# Designing an antibody against ribosomal protein uL22

An arginine on a helix of large ribosomal subunit protein uL22 is the landmark of this site: the starting antibody Fv meets it with backbone hydrogen bonds, side-chain packing and a salt bridge. All structures and binding effects here are inferred by computation rather than observed.

Target: MQVKAEARYIRVSPQKARLVVDLIRGQQAGKALTTLRTTNKRIAPTVEKVLQSAIANATNRNENVDVDQLFVTEAYVNEGPRMKRVRPAPMGRAYRYQRRLAHIVIKVTEKEA

Starting design: VH: QVQLVQSGAEVKKPGSSVKVSCKASGGSIIVHAYSWVRQAPGQGLEWMGWINLLYRKTNYAQKFQGRVIITADESSNTAYMELNSLKSEDTAVYYCAKHQKGSSSSGGYYYSSGLDIWGQGTMVTVSS VL: DIVLTQTPLSLPVSLGDQASISCRSSQSLLDKNGNNMLHWYLQKPGQSPKLLIYKASNRYSGVPDRFSGSGSGTDFTLKISRVEAEDLGVYFCSQNVRKSRYTFGAGTKLELK

Predicted structure:
Amino acid sequence: MQVKAEARYIRVSPQKARLVVDLIRGQQAGKALTTLRTTNKRIAPTVEKVLQSAIANATNRNENVDVDQLFVTEAYVNEGPRMKRVRPAPMGRAYRYQRRLAHIVIKVTEKEA
Amino acid sequence: QVQLVQSGAEVKKPGSSVKVSCKASGGSIIVHAYSWVRQAPGQGLEWMGWINLLYRKTNYAQKFQGRVIITADESSNTAYMELNSLKSEDTAVYYCAKHQKGSSSSGGYYYSSGLDIWGQGTMVTVSS
Amino acid sequence: DIVLTQTPLSLPVSLGDQASISCRSSQSLLDKNGNNMLHWYLQKPGQSPKLLIYKASNRYSGVPDRFSGSGSGTDFTLKISRVEAEDLGVYFCSQNVRKSRYTFGAGTKLELK
Repeated sequence: MQVKAEARYIRVSPQKARLVVDLIRGQQAGKALTTLRTTNKRIAPTVEKVLQSAIANATNRNENVDVDQLFVTEAYVNEGPRMKRVRPAPMGRAYRYQRRLAHIVIKVTEKEA
Repeated sequence: QVQLVQSGAEVKKPGSSVKVSCKASGGSIIVHAYSWVRQAPGQGLEWMGWINLLYRKTNYAQKFQGRVIITADESSNTAYMELNSLKSEDTAVYYCAKHQKGSSSSGGYYYSSGLDIWGQGTMVTVSS
Repeated sequence: DIVLTQTPLSLPVSLGDQASISCRSSQSLLDKNGNNMLHWYLQKPGQSPKLLIYKASNRYSGVPDRFSGSGSGTDFTLKISRVEAEDLGVYFCSQNVRKSRYTFGAGTKLELK
């Protein structure tokens, strides 16, 4: 059984999010939570919330699931839309910039050890 | 399967504090919830509180609110219960017990049913 | 606090007898999803309690089928179809219907005549 959780439209560059998400790929769910809680990166709490949701989704779908045998079998970041923004500049001018968004996906699977 | 091993028996003086440990093996403490339950000699079971590390929540029985502190250390895979301002009435066996995961039953942040795995108990004796 | 009243407090039996233990709650134990949040434990002399029945009628793993639970709302019953020596001890009912704030019945001692 594989169960997914996703956070969409997160205000982080996909590249920065991937650095954190890659840390937990393949880990047991409990170990992955510990990894995220000890990672000093701005996006780590958001990734933790996605993992918490994936674990909750697994237990809601099957109350007999062994949470200690849940593993992060897929973890990835998709690029979201880019948001066009305008910032004031000197001399009464404005310049445009883009704010990148990301979609964080975590899938957990119950495995027999 | 999760197994719970508690610290050894303690003898305490009135007014002091006790901190009982509960070490988990065969599973990670961070993905489970644990209750502390006590039993005075020859008497029934009395729930003290729970900790849920997955959601970083605690909940205490009203009788113990302000005297009990339930914590955990993820690195040692150990839960703790500290009871302050001890009285002779606090003489009891103290158990830690793991919450069973189940279908939705309580609050929006944790599913729980019975207490399925219990530690061996820790006798705490409060006397002069 | 939700009060659980067990009857009888002492139940003398002969081996092979049927046994029936009652637990009455001061408030309904039905949760928002229709589950009866009433559980049964056996504590043998000198041992920790062991879970027998959860959510009124579900046998925990490894519990013999001679144990059955029934009831709904406020009135619950544990039945043992054929008492064995290993079944002797104190039986507790317990509830956690609201925020897993557990309470316990006073216990029923199952003992030989």

Numbering is sequential along each chain. HC and LC mark the antibody's heavy and light chains, and unmarked residues belong to the target. Each round is compared with the parent sequence, the best design so far.

## The CDR-H3 and CDR-H2 contacts

Q: Should HC Q100->R be considered a downgrade from the parent sequence?

A: No, it is a predicted upgrade and is carried forward. In CDR-H3, the glutamine has no lasting contact, whereas arginine forms a salt bridge with E63 and a hydrogen bond to N64. Its length and positive charge seem to suit this acidic target loop. HC Y55 also begins packing against Q52.

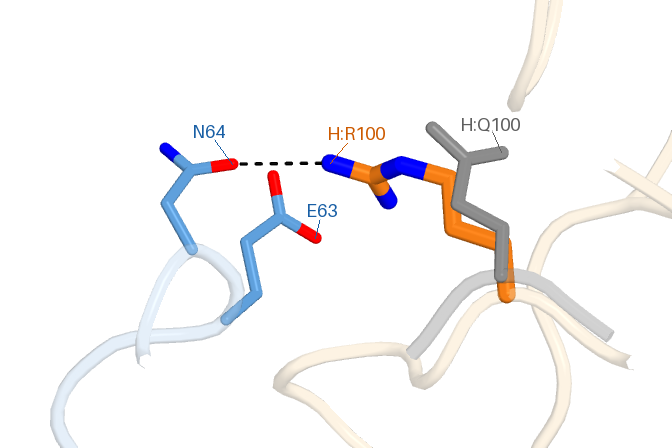
HC Q100->R beside target E63 and N64, with the old side chain gray, the new one orange and target residues blue. These views use one predicted model apiece and draw its polar contacts as dashes; only those that persist from model to model count as bonds in the text.

Q: Assume HC L54->K + S103->L is introduced. Is binding predicted to drop?

A: Yes, sharply. In the parent sequence, HC L54 of CDR-H2 rests against L33, Q52 and I55, while HC S103 of CDR-H3 lies against E63. The variant cannot be placed reliably on the target. A charge on that largely nonpolar patch may be costly, but the swaps are not tested separately.

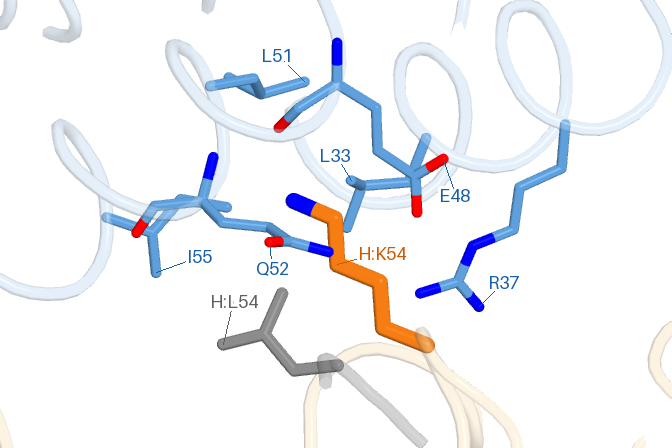
HC L54->K, overlaid on the earlier pose, near target L33, R37, Q52 and I55.

Q: Is HC Y111->L expected to keep, gain or lose binding?

A: It is likely to keep it. Neither side chain holds a contact from this CDR-H3 position. HC S104 gains a backbone hydrogen bond to N60 without evident benefit, and the parent sequence stands.

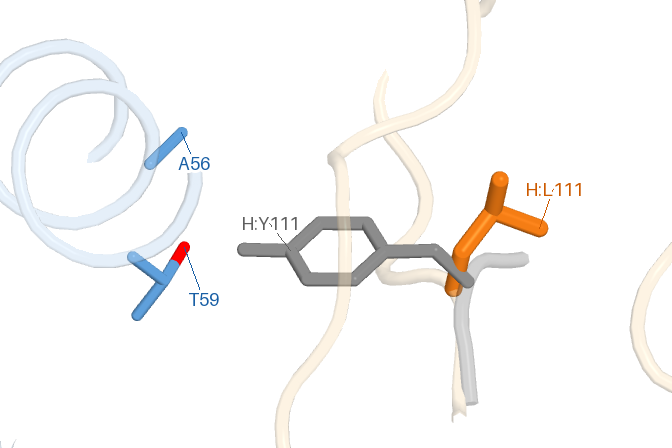
HC Y111->L near target A56 and T59.

Q: Does HC Y55->Q + R56->F help or hurt?

A: It is predicted to hurt. In CDR-H2, HC Q55 loses the tyrosine's packing on Q52. HC F56 still lies against R37 and removes a clash of like charges, but gives up the salt bridge to E48. HC L54 also loses I55. These losses plausibly outweigh the relief, though neither swap is isolated.

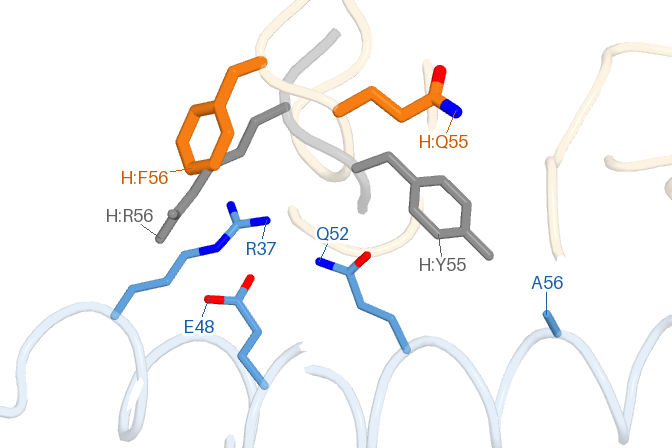
HC Y55->Q + R56->F with target R37, E48, Q52 and A56.

## CDR-H1 and neighbouring loops

Q: Is HC I30->F + S103->P a step down from the parent sequence?

A: Yes, the prediction is a downgrade. HC I30 in CDR-H1 nestles against G30, L33 and R37. Phenylalanine meets T34 instead, perhaps being too large for that spot, and HC S28 picks up G30. HC P103 loses the serine's contact with E63 and only grazes T59. Either swap could be responsible.

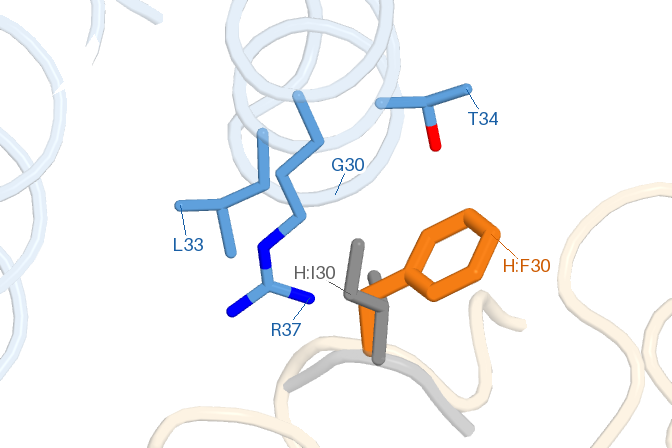
HC I30->F with target G30, L33, T34 and R37.

Q: With HC V31->L in place, is binding predicted to fall?

A: No, it is predicted to rise, and the swap joins the parent sequence. Valine at this CDR-H1 position touches only V67. Leucine also reaches A29, G30 and D68, apparently filling space between a target helix and loop. HC S104 gains a backbone hydrogen bond to N60 as well.

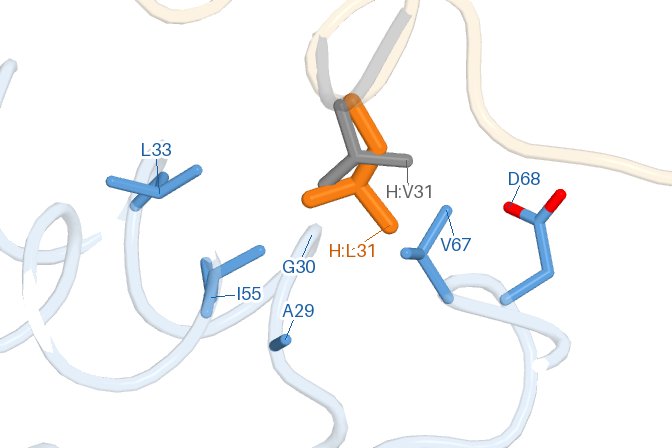
HC V31->L among target A29, G30, V67 and D68.

Q: Would LC K32->S be expected to keep, gain or lose binding?

A: It should keep it. Neither lysine nor serine engages the target from this CDR-L1 position, so the charge appears dispensable. The swap is not adopted.

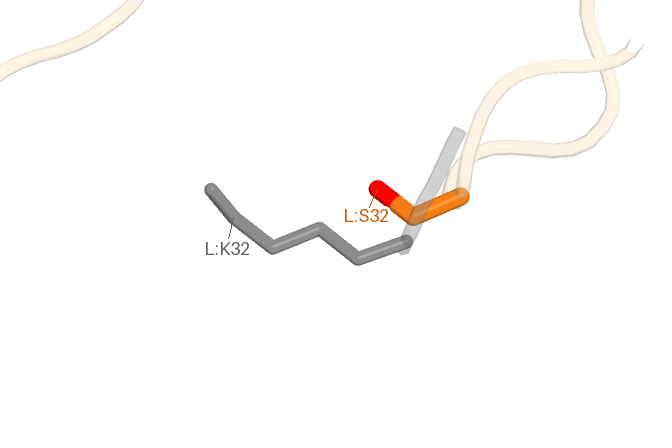
LC K32->S, with no target residue close enough to draw.

## CDR-H3 and CDR-H2 along the target's polar surface

Q: Does HC S104->A help or hurt?

A: Neither, by prediction. This CDR-H3 serine hydrogen-bonds to N60 through both backbone and side chain, while alanine merely brushes it. Those bonds seem to add little, perhaps because water can replace them. The parent sequence keeps serine.

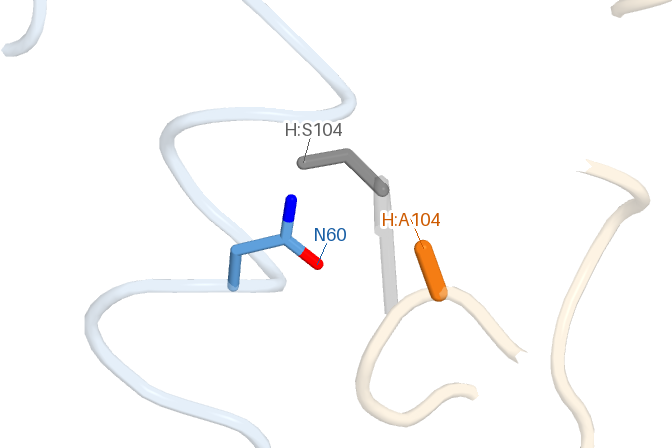
HC S104->A beside target N60, with the old binder overlaid on the new pose.

Q: Does HC R100->I count as a downgrade?

A: Yes, a predicted downgrade. Isoleucine loses the arginine's packing and salt bridge with E63 and its hydrogen bond to N64. The backbone bond from HC S104 to N60 goes too. Like the original glutamine, it lacks the charge and reach this loop seems to reward.

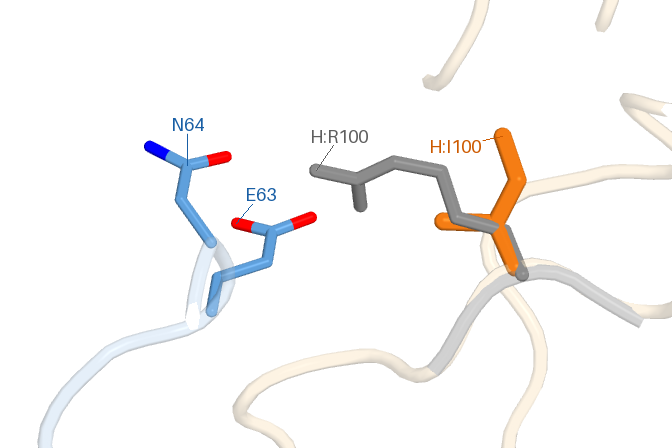
HC R100->I near target E63 and N64.

Q: Suppose HC Y55->L + R100->L is introduced. Is binding predicted to drop?

A: Yes, steeply. Neither leucine stays in touch with the target, so the tyrosine's contact with Q52 and the arginine's with E63 and N64 disappear. HC L54 again loses I55. The damage probably comes from weakening separate parts of the interface at once.

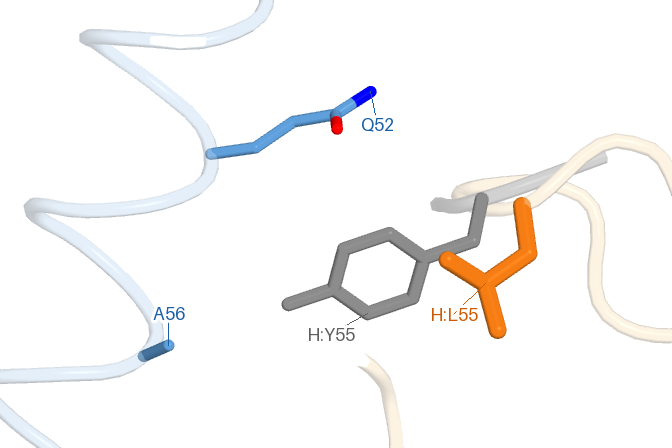
HC Y55->L near target Q52 and A56.

## CDR-H1 and CDR-H2 around the R37 helix

Q: Is HC I30->T expected to keep, gain or lose binding?

A: It is likely to lose binding. The smaller, polar threonine retains L33 but lets go of G30 and R37. A new hydrogen bond from framework residue HC E74 to T34 does not compensate. Together with the phenylalanine variant, this suggests that a mid-sized nonpolar side chain fits best.

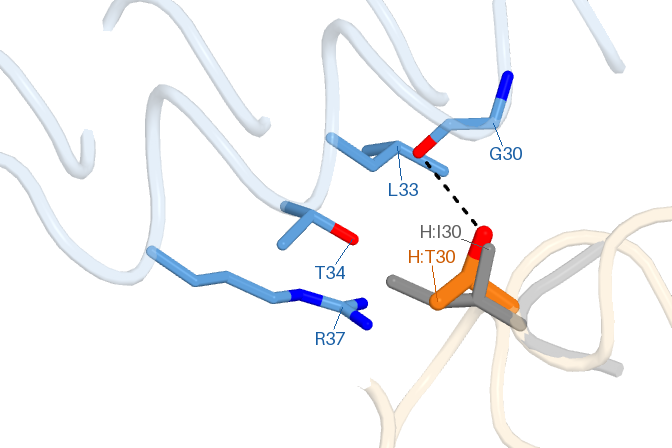
HC I30->T with target G30, L33, T34 and R37.

Q: Does HC G27->A + L31->V help or hurt?

A: It is predicted to hurt badly. Glycine and alanine at HC 27 both just skim D68, while HC V31 gives up A29, G30 and D68, retaining V67. The earlier gain from leucine implicates this reversal, but losing glycine's flexibility in CDR-H1 may add to the cost.

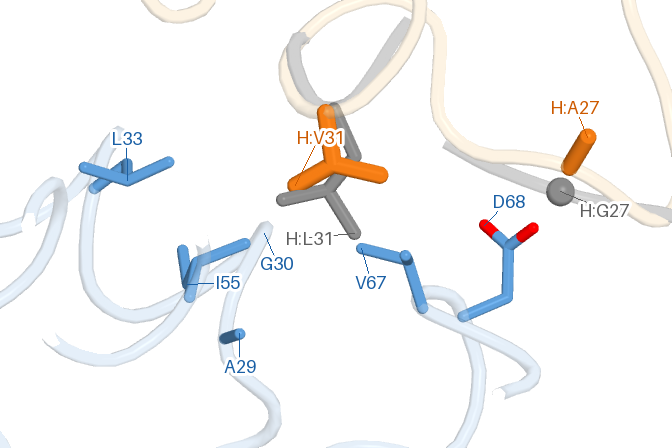
HC G27->A + L31->V near target A29, G30, V67 and D68.

Q: Should HC L53->F be considered a downgrade?

A: Yes, it is modelled as one. Both residues make the same backbone hydrogen bond from CDR-H2 to R37, so the contacts do not explain the loss.

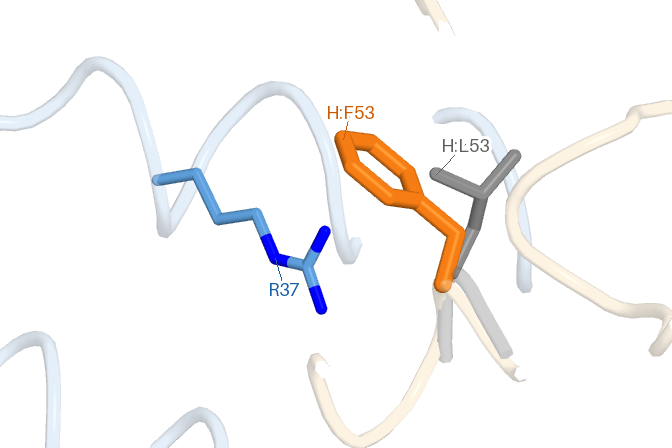
HC L53->F beside target R37.

## The Q52 to N60 helix and its surroundings

Q: Assume HC S104->Y + S113->Y is introduced. Is binding predicted to drop?

A: No, it is predicted to rise, and both CDR-H3 swaps are carried forward. HC Y104 keeps the backbone bond to N60 but loses the serine's side-chain bond. HC Y113 packs against E63, which serine scarcely reaches. Nearby, HC K101 settles against E63, HC S103 meets T59, and HC Y111 hydrogen-bonds to N60. The rings may seat the whole loop more snugly, though neither can be credited alone.

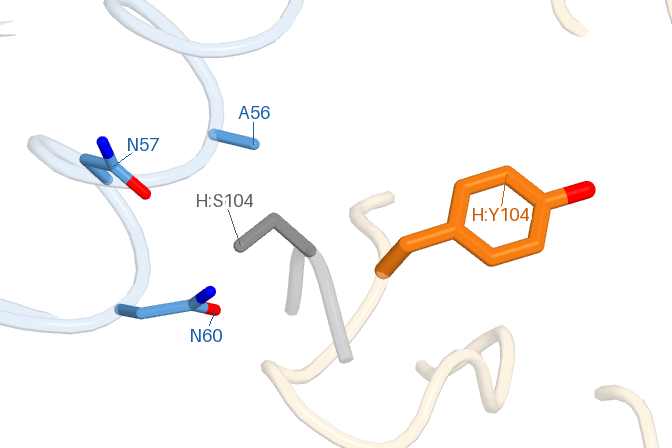
HC S104->Y near target A56, N57 and N60.

Q: Is HC Y55->F likely to keep, gain or lose binding?

A: It is expected to lose binding, although phenylalanine keeps Q52 and adds A56. CDR-H3 contacts shift: HC K101 gains V65 and HC Y104 gains A56 and T59. However, HC K101 loses its hydrogen bond to the E63 backbone, HC S103 loses T59, and HC Y111 loses its bond to N60. The tyrosine hydroxyl may matter indirectly, since it has no hydrogen bond to the target.

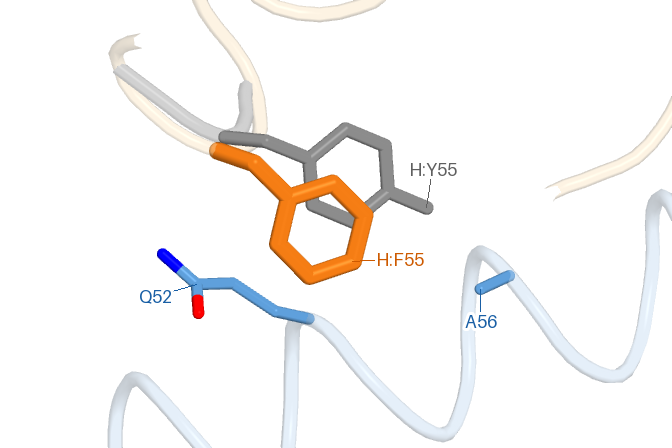
HC Y55->F with target Q52 and A56.

Q: Does HC L54->D + S103->W help or hurt?

A: It hurts greatly in the prediction. Aspartate keeps the backbone bonds to R37 and Q52 and adds a hydrogen bond to Q52, but abandons L33 and I55. Tryptophan loses the serine's T59 contact and hardly reaches N60. HC K101 loses N64 and its E63 backbone bond, and HC Y111 loses its N60 bond. As with lysine, charge at HC 54 looks unsuitable, but HC 103 changes in both rounds.

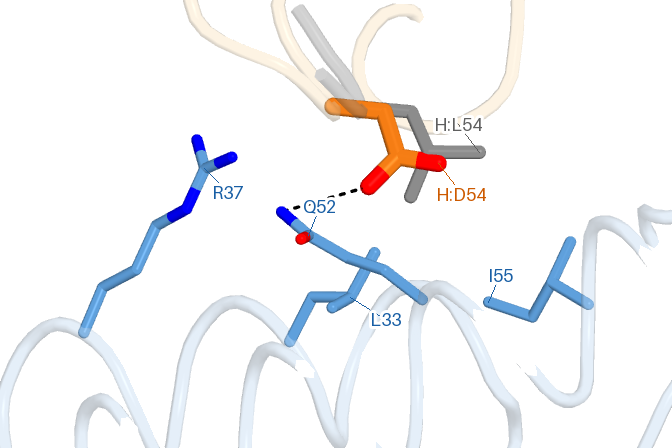
HC L54->D with target L33, R37, Q52 and I55.

Q: Is HC L31->Y + L53->V a downgrade from the parent sequence?

A: Yes, a large predicted one. In the parent sequence, HC L31 fits against A29, G30 and V67, and the HC L53 backbone bonds to R37. The variant yields no trustworthy binding arrangement. Tyrosine may overfill the leucine's niche, or valine may disturb CDR-H2, but the cause is unresolved.

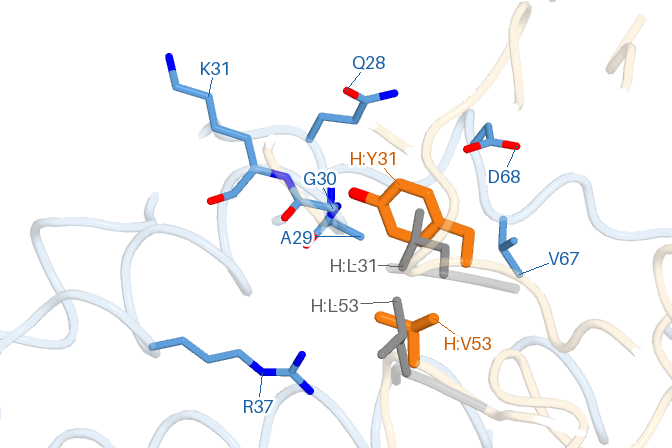
HC L31->Y + L53->V, overlaid on the earlier pose, near target A29, G30, R37 and V67.

## What the target wants

The best design carries HC V31->L + Q100->R + S104->Y + S113->Y. It is predicted to bind far better than the start, with a confidently modelled interface.

Final design: VH: QVQLVQSGAEVKKPGSSVKVSCKASGGSIILHAYSWVRQAPGQGLEWMGWINLLYRKTNYAQKFQGRVIITADESSNTAYMELNSLKSEDTAVYYCAKHRKGSYSSGGYYYSYGLDIWGQGTMVTVSS VL: DIVLTQTPLSLPVSLGDQASISCRSSQSLLDKNGNNMLHWYLQKPGQSPKLLIYKASNRYSGVPDRFSGSGSGTDFTLKISRVEAEDLGVYFCSQNVRKSRYTFGAGTKLELK

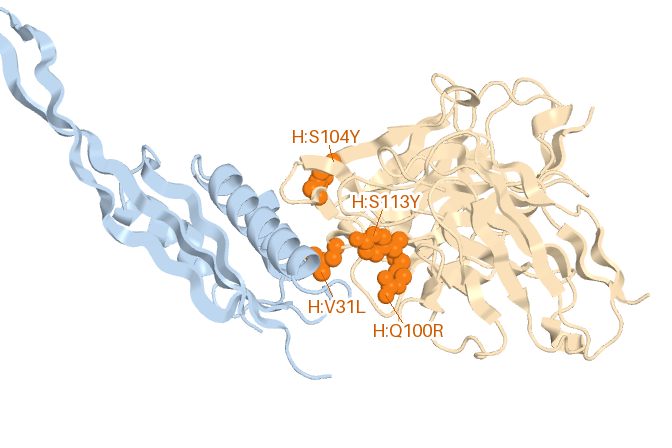
The whole final complex, with the target pale blue, the binder pale orange and side chains that differ from the start as orange spheres.

The predictions favor mid-sized nonpolar side chains on the patch formed by A29, G30, L33, I55 and V67: isoleucine at HC 30 and leucine at HC 31 and HC 54. Around R37 and Q52, they favor keeping HC L53, HC Y55 and HC R56, the last paired with E48. At the loop containing E63, they favor arginine at HC 100, with tyrosines at HC 104 and HC 113 together supporting contacts from T59 to N64. LC K32 appears to matter little.

The modelled outcomes argue against shrinking HC 30 or HC 31, replacing HC Y55 or removing the charge at HC 100. Rings at HC 30 or HC 31, charge at HC 54 and replacements for HC S103 also look risky, though that evidence comes only from paired swaps.